# Substitutions in a minibinder against a hemerythrin HHE domain protein

The target was the hemerythrin HHE cation binding domain-containing protein of Corynebacterium vitaeruminis, possibly a single domain of it.

Target sequence: MLEVMNPQYPADSLAAQLTDDHAAIDAPFHAVARGETFPEALDNLSSAVHDLRSHIYMEEEHLFPPLREAGMMMPVMVMIREHAQMWPLLDRIDQAIAAPSHDELPTLCQQVAGLLKDHNEKEEQILYSQADATVPAGAAAIIESILDTHVLPQGWVCQGLH

Starting minibinder: KKLSPEEIAKLAKALLDEFMDVYMEASPEEREWVKKEFEKIMKERKEKGLSPLEFLEKQAELVEKLKERVKKRKAQ

In silico complex, binder last:
Amino acid sequence: MLEVMNPQYPADSLAAQLTDDHAAIDAPFHAVARGETFPEALDNLSSAVHDLRSHIYMEEEHLFPPLREAGMMMPVMVMIREHAQMWPLLDRIDQAIAAPSHDELPTLCQQVAGLLKDHNEKEEQILYSQADATVPAGAAAIIESILDTHVLPQGWVCQGLH
Amino acid sequence: KKLSPEEIAKLAKALLDEFMDVYMEASPEEREWVKKEFEKIMKERKEKGLSPLEFLEKQAELVEKLKERVKKRKAQ
């Protein structure tokens, strides 16, 4: 079966860059969810957990505020709540990567991948579609820098857990 | 009657669930309409300083209007 990529936006739009980051982050979770727990798969998963936390940081601190002000407050609050559902699972995954046995990891990654599938579809359809028209140039530059570096401030925790 | 901050938060959480269910079924035109209406509510909050309960009530009214619009469109 032929699968067709149909990007809605120019490749260097915020919407495309944000969506591409979702896809890159998702892949290691899917690999481990399928049972791939060899060392490279775990290294990729560890990086994806970090990149997911950075992606959430970027959204809650830089992407969501202008969207909230532009009439998207309720969809933003739903996404923040869903981030809070994921965050403890990410903590458990980090712990399980460091553990002597990795038996728990496929189940944990199945849980995260399931949450991400529905979460990412809603974000991409509802919020990312508004980003290029709504986000001021200064915030856009910051978002693009974080997507490139995956910086995560020490001690930052998603807003829904406060 | 007075509601505690905890009771208001619980109602707001339930409203988010209700909103998301209908928003996913809404057309692009209905989504743009509700976006503009939420902008008006946010402006009113800034200008009048709506209480948490008043703000919640206006959001709930708007969600009900969205539900009616979606229901009416689908019944056609």
């Amino acid at each position: 079966m032929l699968e067709v990529m149909n990007p809605q936006y120019p490749a260097d739009s915020l919407a495309a860059q944000l969506t591409d980051d979702h896809a890159a982050i998702d892949a290691p979770f899917h690999a481990v969810a399928r049972g791939e727990t060899f060392p490279e798969a775990l290294d990729n998963l560890s990086s994806a957990v970090h990149d997911l936390r950075s992606h959430i940081y970027m959204e809650e601190e830089h992407l969501f505020p202008p969207l909230r002000e532009a009439g998207m407050m309720m969809p933003v609050m739903v996404m923040i709540r869903e981030h809070a559902q994921m965050w403890p699972l990410l903590d458990r995954i980090d712990q399980a990567i460091a553990a002597p046995s990795h038996d728990e990891l496929p189940t944990l990654c199945q849980q995260v991948a399931g949450l991400l599938k529905d979460h990412n579809e809603k974000e991409e359809q509802i919020l990312y579609s508004q980003a290029d028209a709504t986000v001021p140039a200064g915030a856009a530059a910051i978002i693009e820098s974080i997507l490139d570096t995956h910086v995560l401030p020490q001690g930052w925790v998603c807003q829904g857990l406060h | 009657k007075k509601l505690s901050p905890e009771e208001i938060a619980k109602l707001a959480k339930a409203l988010l669930d209700e909103f998301m269910d209908v928003y996913m079924e809404a057309s692009p035109e209905e989504r743009e309409w509700v976006k503009k209406e939420f902008e008006k509510i946010m402006k009113e909050r800034k200008e009048k300083g709506l209480s948490p309960l008043e703000f919640l009530e206006k959001q709930a009214e708007l969600v009900e209007k969205l539900k009616e619009r979606v229901k009416k469109r689908k019944a056609q």

All structures and effects on binding were computed by a predictive model, not measured.

## Design 1

With p.Phe19Leu, the modelled interaction was essentially unchanged from the starting design, which remained the parent. In the binder's first helix, Phe19 had rested against target Met74 and Pro75, whereas leucine reached only Met74. Binder Met20 picked up Pro75, perhaps compensating for the smaller side chain.

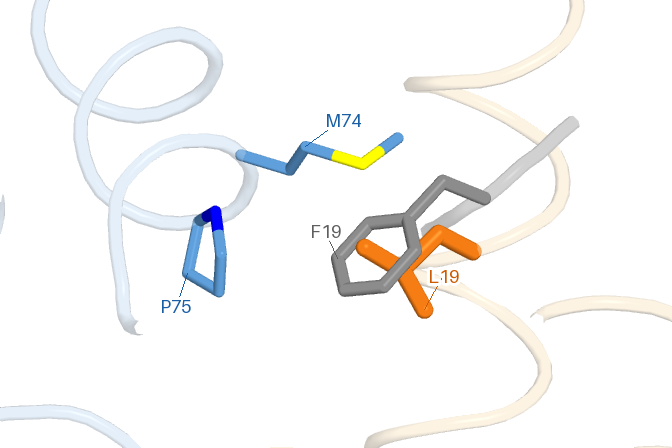
The p.Phe19Leu site beside target Met74 and Pro75, with the old side chain gray, the new one orange and target residues blue. Throughout, dashed lines are the polar contacts of just the one model drawn; the description keeps to bonds found in a majority of the models.

## Design 2

The pair p.Lys13Met + p.Tyr23Met was predicted to stabilize the complex greatly, and this design became the parent. In the first helix, Lys13 had made a backbone hydrogen bond to target Arg81, which Met13 only grazed. Met23 kept the tyrosine's contact with target Ile126. Binder Met20, Arg31 and Gln59 gained contacts with target Pro75, Ile126 and Met74, respectively. Flexible methionines may have allowed a closer fit, but this design could not separate their contributions.

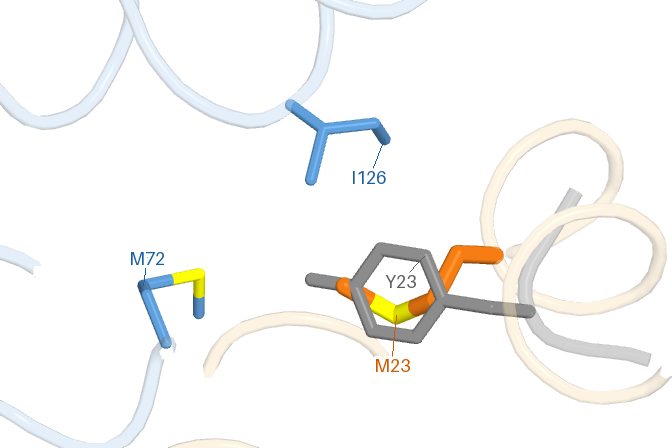
Close-up of p.Tyr23Met with target Met72 and Ile126.

## Design 3

After p.Leu15Gly + p.Phe55Glu, the modelled interface deteriorated, and the parent was kept. Leu15 in the first helix had packed against target Met74, and Phe55 in the third against target Met73. Both contacts nearly vanished. Glycine offers no side chain and glutamate is a poor partner for methionine, so either substitution could have been responsible.

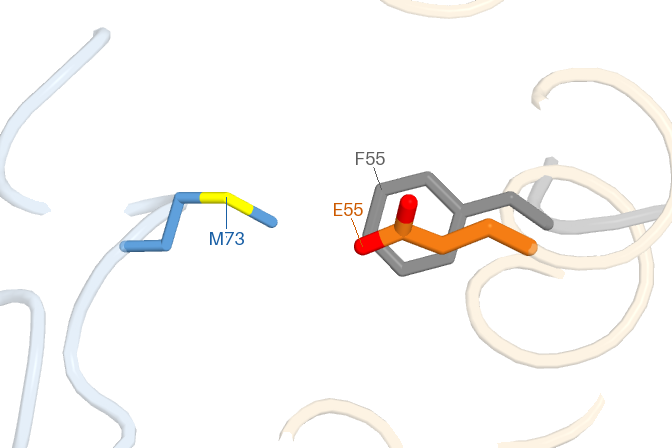
Close-up of p.Phe55Glu with target Met73.

## Design 4

The p.Asp17Phe design was expected to be a weaker binder than the parent and was set aside. Asp17, in the first helix, had formed a salt bridge with target Arg81. Phenylalanine instead lay against target Val78, Arg81 and Glu82, but this broader contact apparently did not repay the loss of the charge pair.

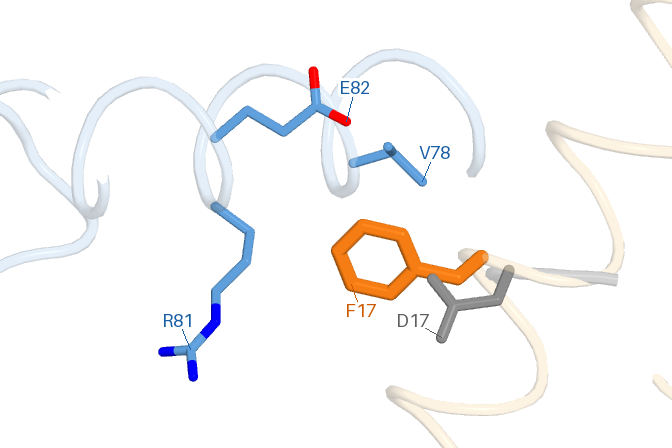
The p.Asp17Phe site with target Val78, Arg81 and Glu82.

## Design 5

Introducing p.Lys1Gln made no appreciable difference to predicted binding, so the parent stayed. Neither residue at the binder's N-terminus made a lasting contact with the target.

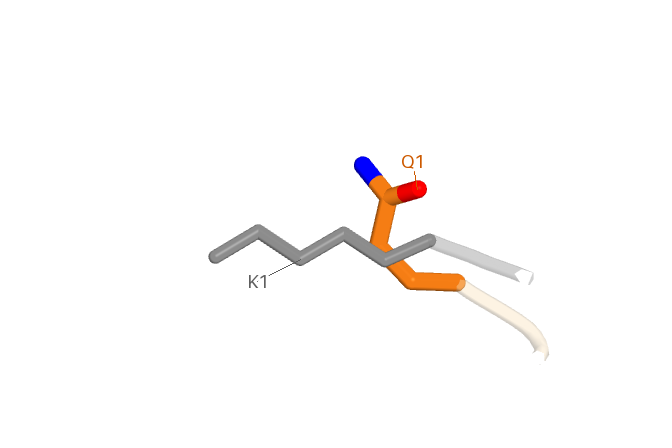
Close-up of p.Lys1Gln, with no target residue near enough to be drawn.

## Design 6

With p.Met24Gly, the binder was far less likely to bind, by the model, and the substitution was dropped. Met24 had reached from the first helix to target Lys122 and Ile126, while the glycine variant could not be placed reliably on the target. Glycine removes that packing and tends to loosen helices, and both effects may have mattered.

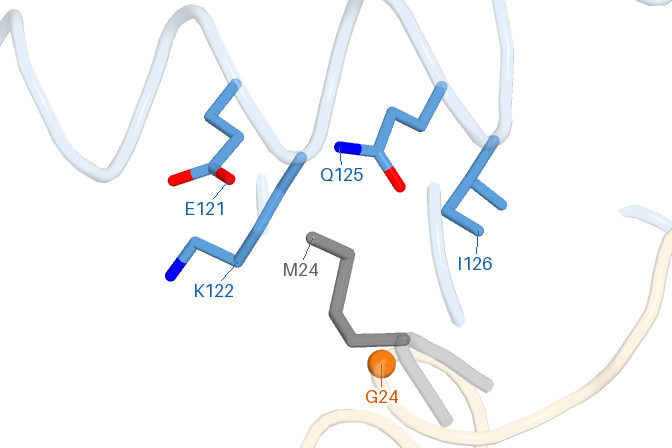
The p.Met24Gly variant laid onto the parent's pose, with target Glu121, Lys122, Gln125 and Ile126.

## Design 7

Combining p.Phe19Leu + p.Arg31Lys made the modelled interaction much weaker, and neither was kept. Leu19 preserved the contacts with target Met74 and Pro75. In the second helix, Arg31 had lain against target Ile126, whereas lysine hydrogen-bonded to the backbone of target Gln125. Binder Leu16 also lost target Met77. Since p.Phe19Leu had been neutral in design 1, suspicion fell on Lys31, although that was a different parent and lysine was never tested alone.

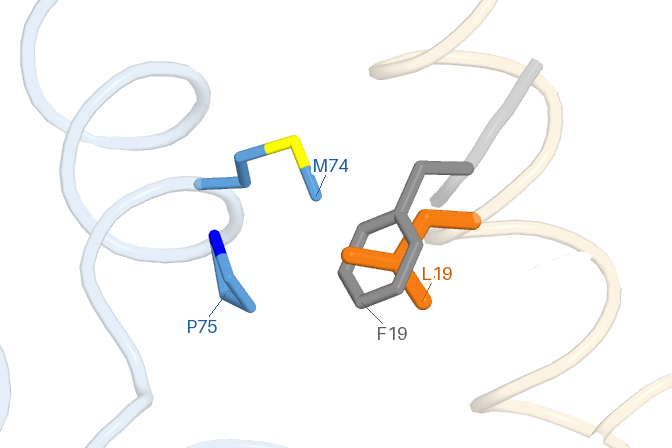
Close-up of p.Phe19Leu with target Met74 and Pro75.

## Design 8

The substitution p.Leu16Ile was predicted to destabilize the complex and was not carried forward. Both isomers packed from the first helix against target Met74, Met77 and Val78, so the direct contacts did not explain the result. Isoleucine branches next to the backbone and may have fitted the helix less comfortably. Nearby, binder Gln59 lost target Met74.

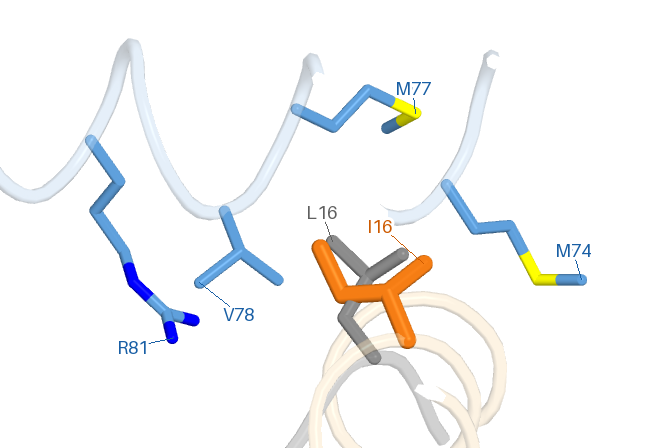
The p.Leu16Ile site with target Met74, Met77, Val78 and Arg81.

## Design 9

The modelled interface deteriorated with p.Met20Ile, leaving the parent in place. From the first helix, Met20 had touched target Pro75, Val78 and Lys122. Isoleucine exchanged Pro75 for target Ile126, and binder Arg31 lost its own contact with Ile126. The site seemed to suit a long, unbranched side chain better than a short, branched one.

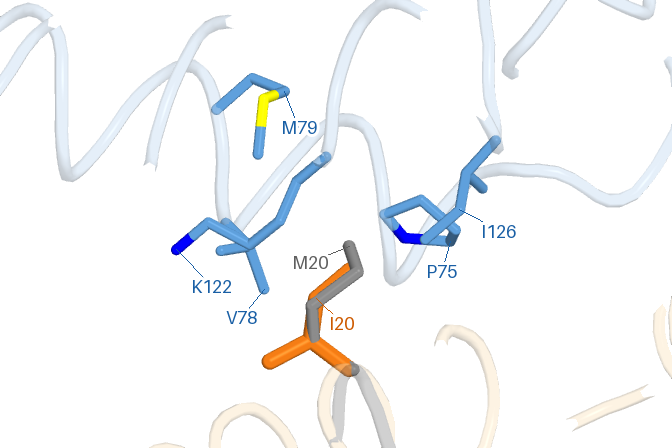
Close-up of p.Met20Ile with target Pro75, Val78, Met79, Lys122 and Ile126.

## Design 10

With p.Asp17Thr, the design was expected to be a weaker binder, and Asp17 was retained. The salt bridge to target Arg81 became a hydrogen bond from a neutral side chain. Together with design 4, this suggested that the negative charge itself was valuable.

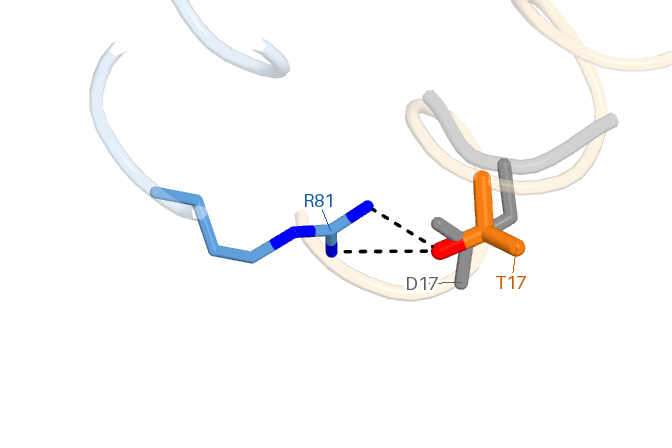
The p.Asp17Thr site with target Arg81.

## Design 11

The modelled interaction got stronger with p.Glu39Met, and this design became the parent. Glu39, in the second helix, had touched target Ala70, while methionine extended across target Glu69, Ala70 and Gly71. It probably helped both to cover this helix end more fully and to remove a negative charge near target Glu69.

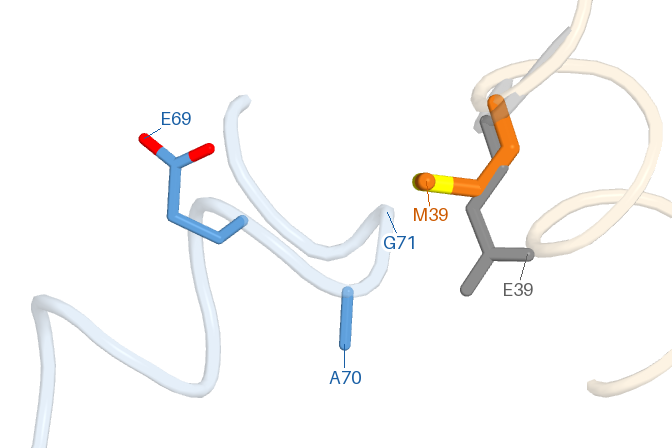
Close-up of p.Glu39Met with target Glu69, Ala70 and Gly71.

## Design 12

By the model, p.Phe38Leu left the binder much less likely to bind, and it was discarded. The Phe38 ring, in the second helix, had covered target Gly71, Met73 and Met74, but leucine kept only Met74. A broad, flat ring can lie over exposed glycine backbone and pack well against methionine sulfur, which may be why leucine could not replace it.

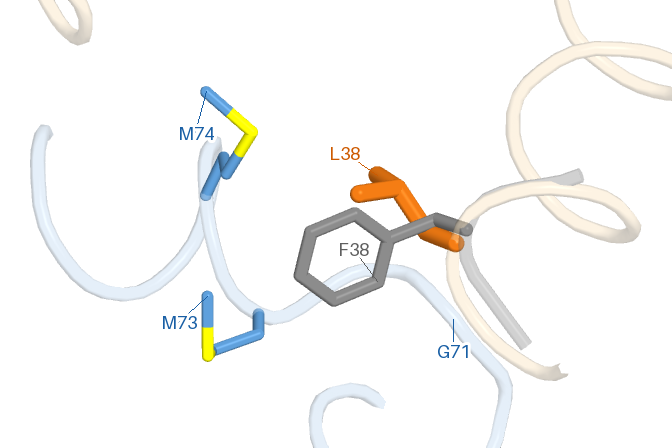
The p.Phe38Leu site with target Gly71, Met73 and Met74.

## Design 13

Together, p.Met13Trp + p.Met24Ser were predicted to destabilize the complex severely, so the parent was kept. Met13 had packed against target Arg81 and made a backbone hydrogen bond to it, while Met24 had spanned target Glu121, Lys122, Gln125 and Ile126. The variant had no dependable binding position. Shortening residue 24 could have sufficed, as in design 6, so the effect of tryptophan remained unknown.

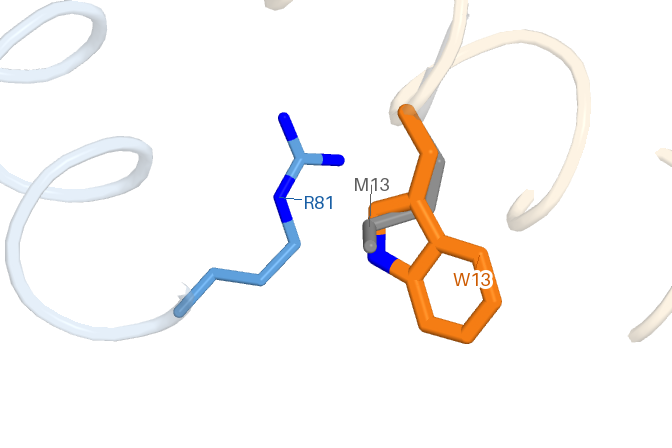
The p.Met13Trp site with target Arg81, shown with the variant laid onto the parent's pose.

## Design 14

With p.Met39Arg, the modelled interface held about level, and Met39 stayed. Arginine kept the packing against target Ala70 and Gly71 and hydrogen-bonded to the backbone of target Glu69. The position therefore seemed to accept a long side chain, whether neutral or positive.

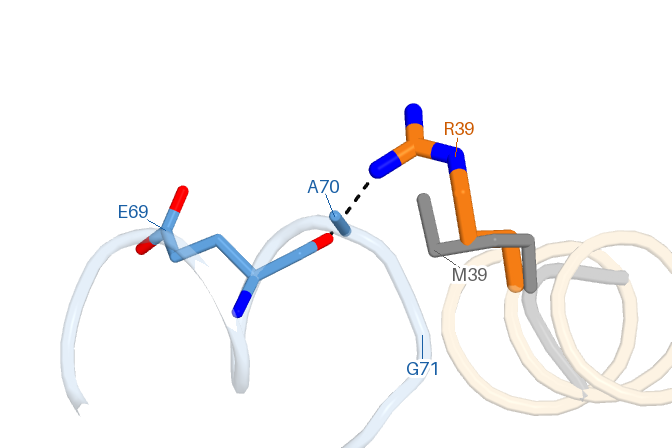
Close-up of p.Met39Arg with target Glu69, Ala70 and Gly71.

## Design 15

The reversion p.Met23Tyr made the modelled interaction weaker and was not adopted. Either residue touched target Ile126, but with tyrosine, binder Met24 lost target Glu121 and Gln125, and binder Arg31 lost Ile126. The rigid ring may have kept its neighbors from settling in. This supported a share for Met23 in the gain of design 2, without establishing the share of Met13.

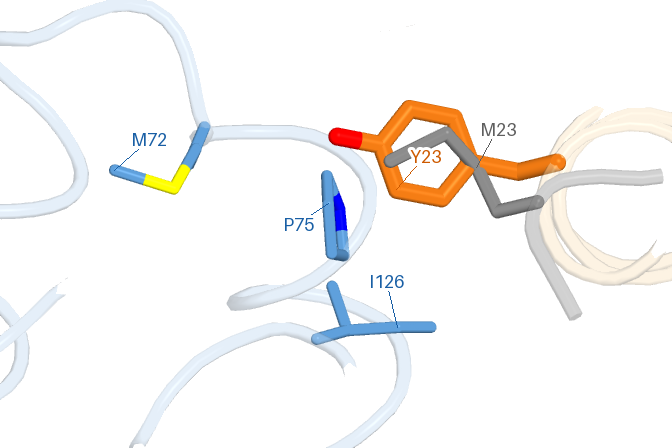
The p.Met23Tyr site with target Met72, Pro75 and Ile126.

## Design 16

The p.Met20Glu design was expected to be a far weaker binder and was dropped. Met20 had sat among target Pro75, Val78, Lys122 and Ile126, whereas the glutamate variant gave no trustworthy arrangement of the complex. Burying a charge in this largely nonpolar patch probably cost more than Lys122 could offset.

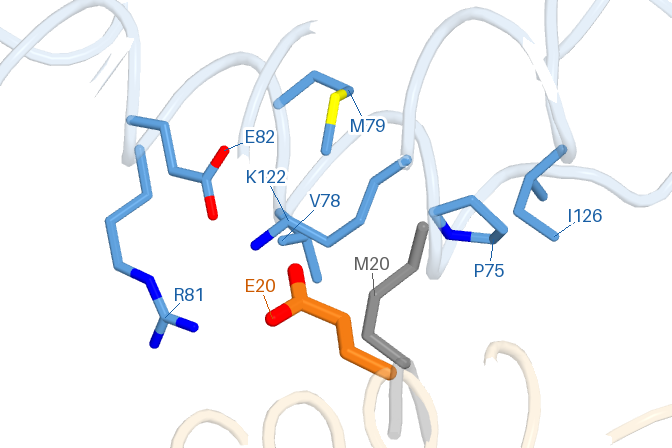
The p.Met20Glu variant laid onto the parent's pose, with target Pro75, Val78, Met79, Arg81, Glu82, Lys122 and Ile126.

## Design 17

With p.Leu16Ala, the modelled interface improved, and the substitution was kept. Alanine preserved leucine's contacts with target Met74 and Met77. Binder Met13 lost its backbone hydrogen bond to target Arg81 but gained packing against target Met77 and Val78. Given the setback with isoleucine, a small, helix-favoring residue seemed to fit best here, perhaps by making room for Met13.

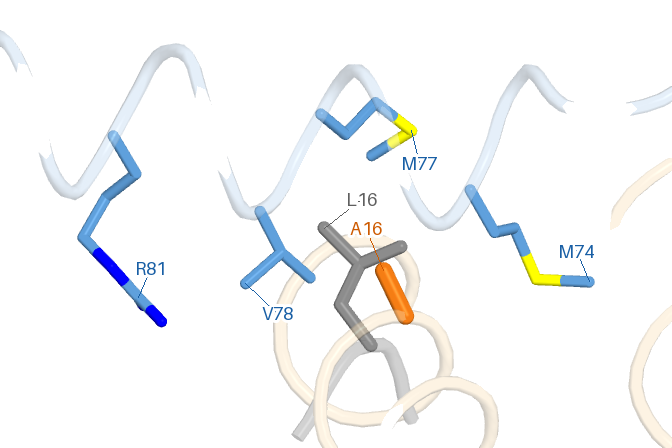
Close-up of p.Leu16Ala with target Met74, Met77, Val78 and Arg81.

## The resulting binder

Design 17 was the best overall, carrying p.Lys13Met + p.Leu16Ala + p.Tyr23Met + p.Glu39Met. Its interface was modelled with confidence, and it was expected to be a far stronger binder than the starting design.

Final sequence: KKLSPEEIAKLAMALADEFMDVMMEASPEEREWVKKEFMKIMKERKEKGLSPLEFLEKQAELVEKLKERVKKRKAQ

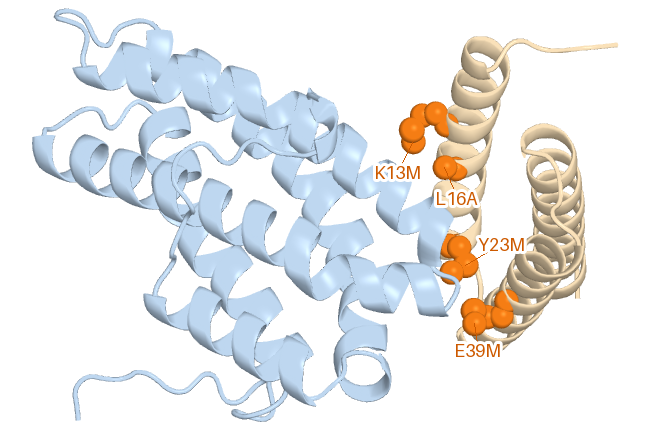
The whole final complex, with the target pale blue, the binder pale orange and side chains that differ from the start as orange spheres.

## What the predictions favored

The predictions favored nonpolar coverage of the target's methionine-rich stretch from Met72 to Val78 and the adjacent patch at Lys122 and Ile126. The binder depended most clearly on long, flexible methionines at positions 20 and 24, the ring of Phe38, and the charge of Asp17 facing target Arg81. Its first helix also did better with methionine than tyrosine at 23, and with alanine than leucine or isoleucine at 16. At binder position 39, near target Glu69, methionine was preferred to glutamate, and arginine served about as well. Binder Met13, Leu15, Arg31 and Phe55 seemed worth keeping, although each was changed only as part of a pair.

The changes to avoid in the binder were a negative charge or branched side chain at 20, a very short residue at 24, a smaller aliphatic residue in place of the ring at 38, and loss of the acid at 17.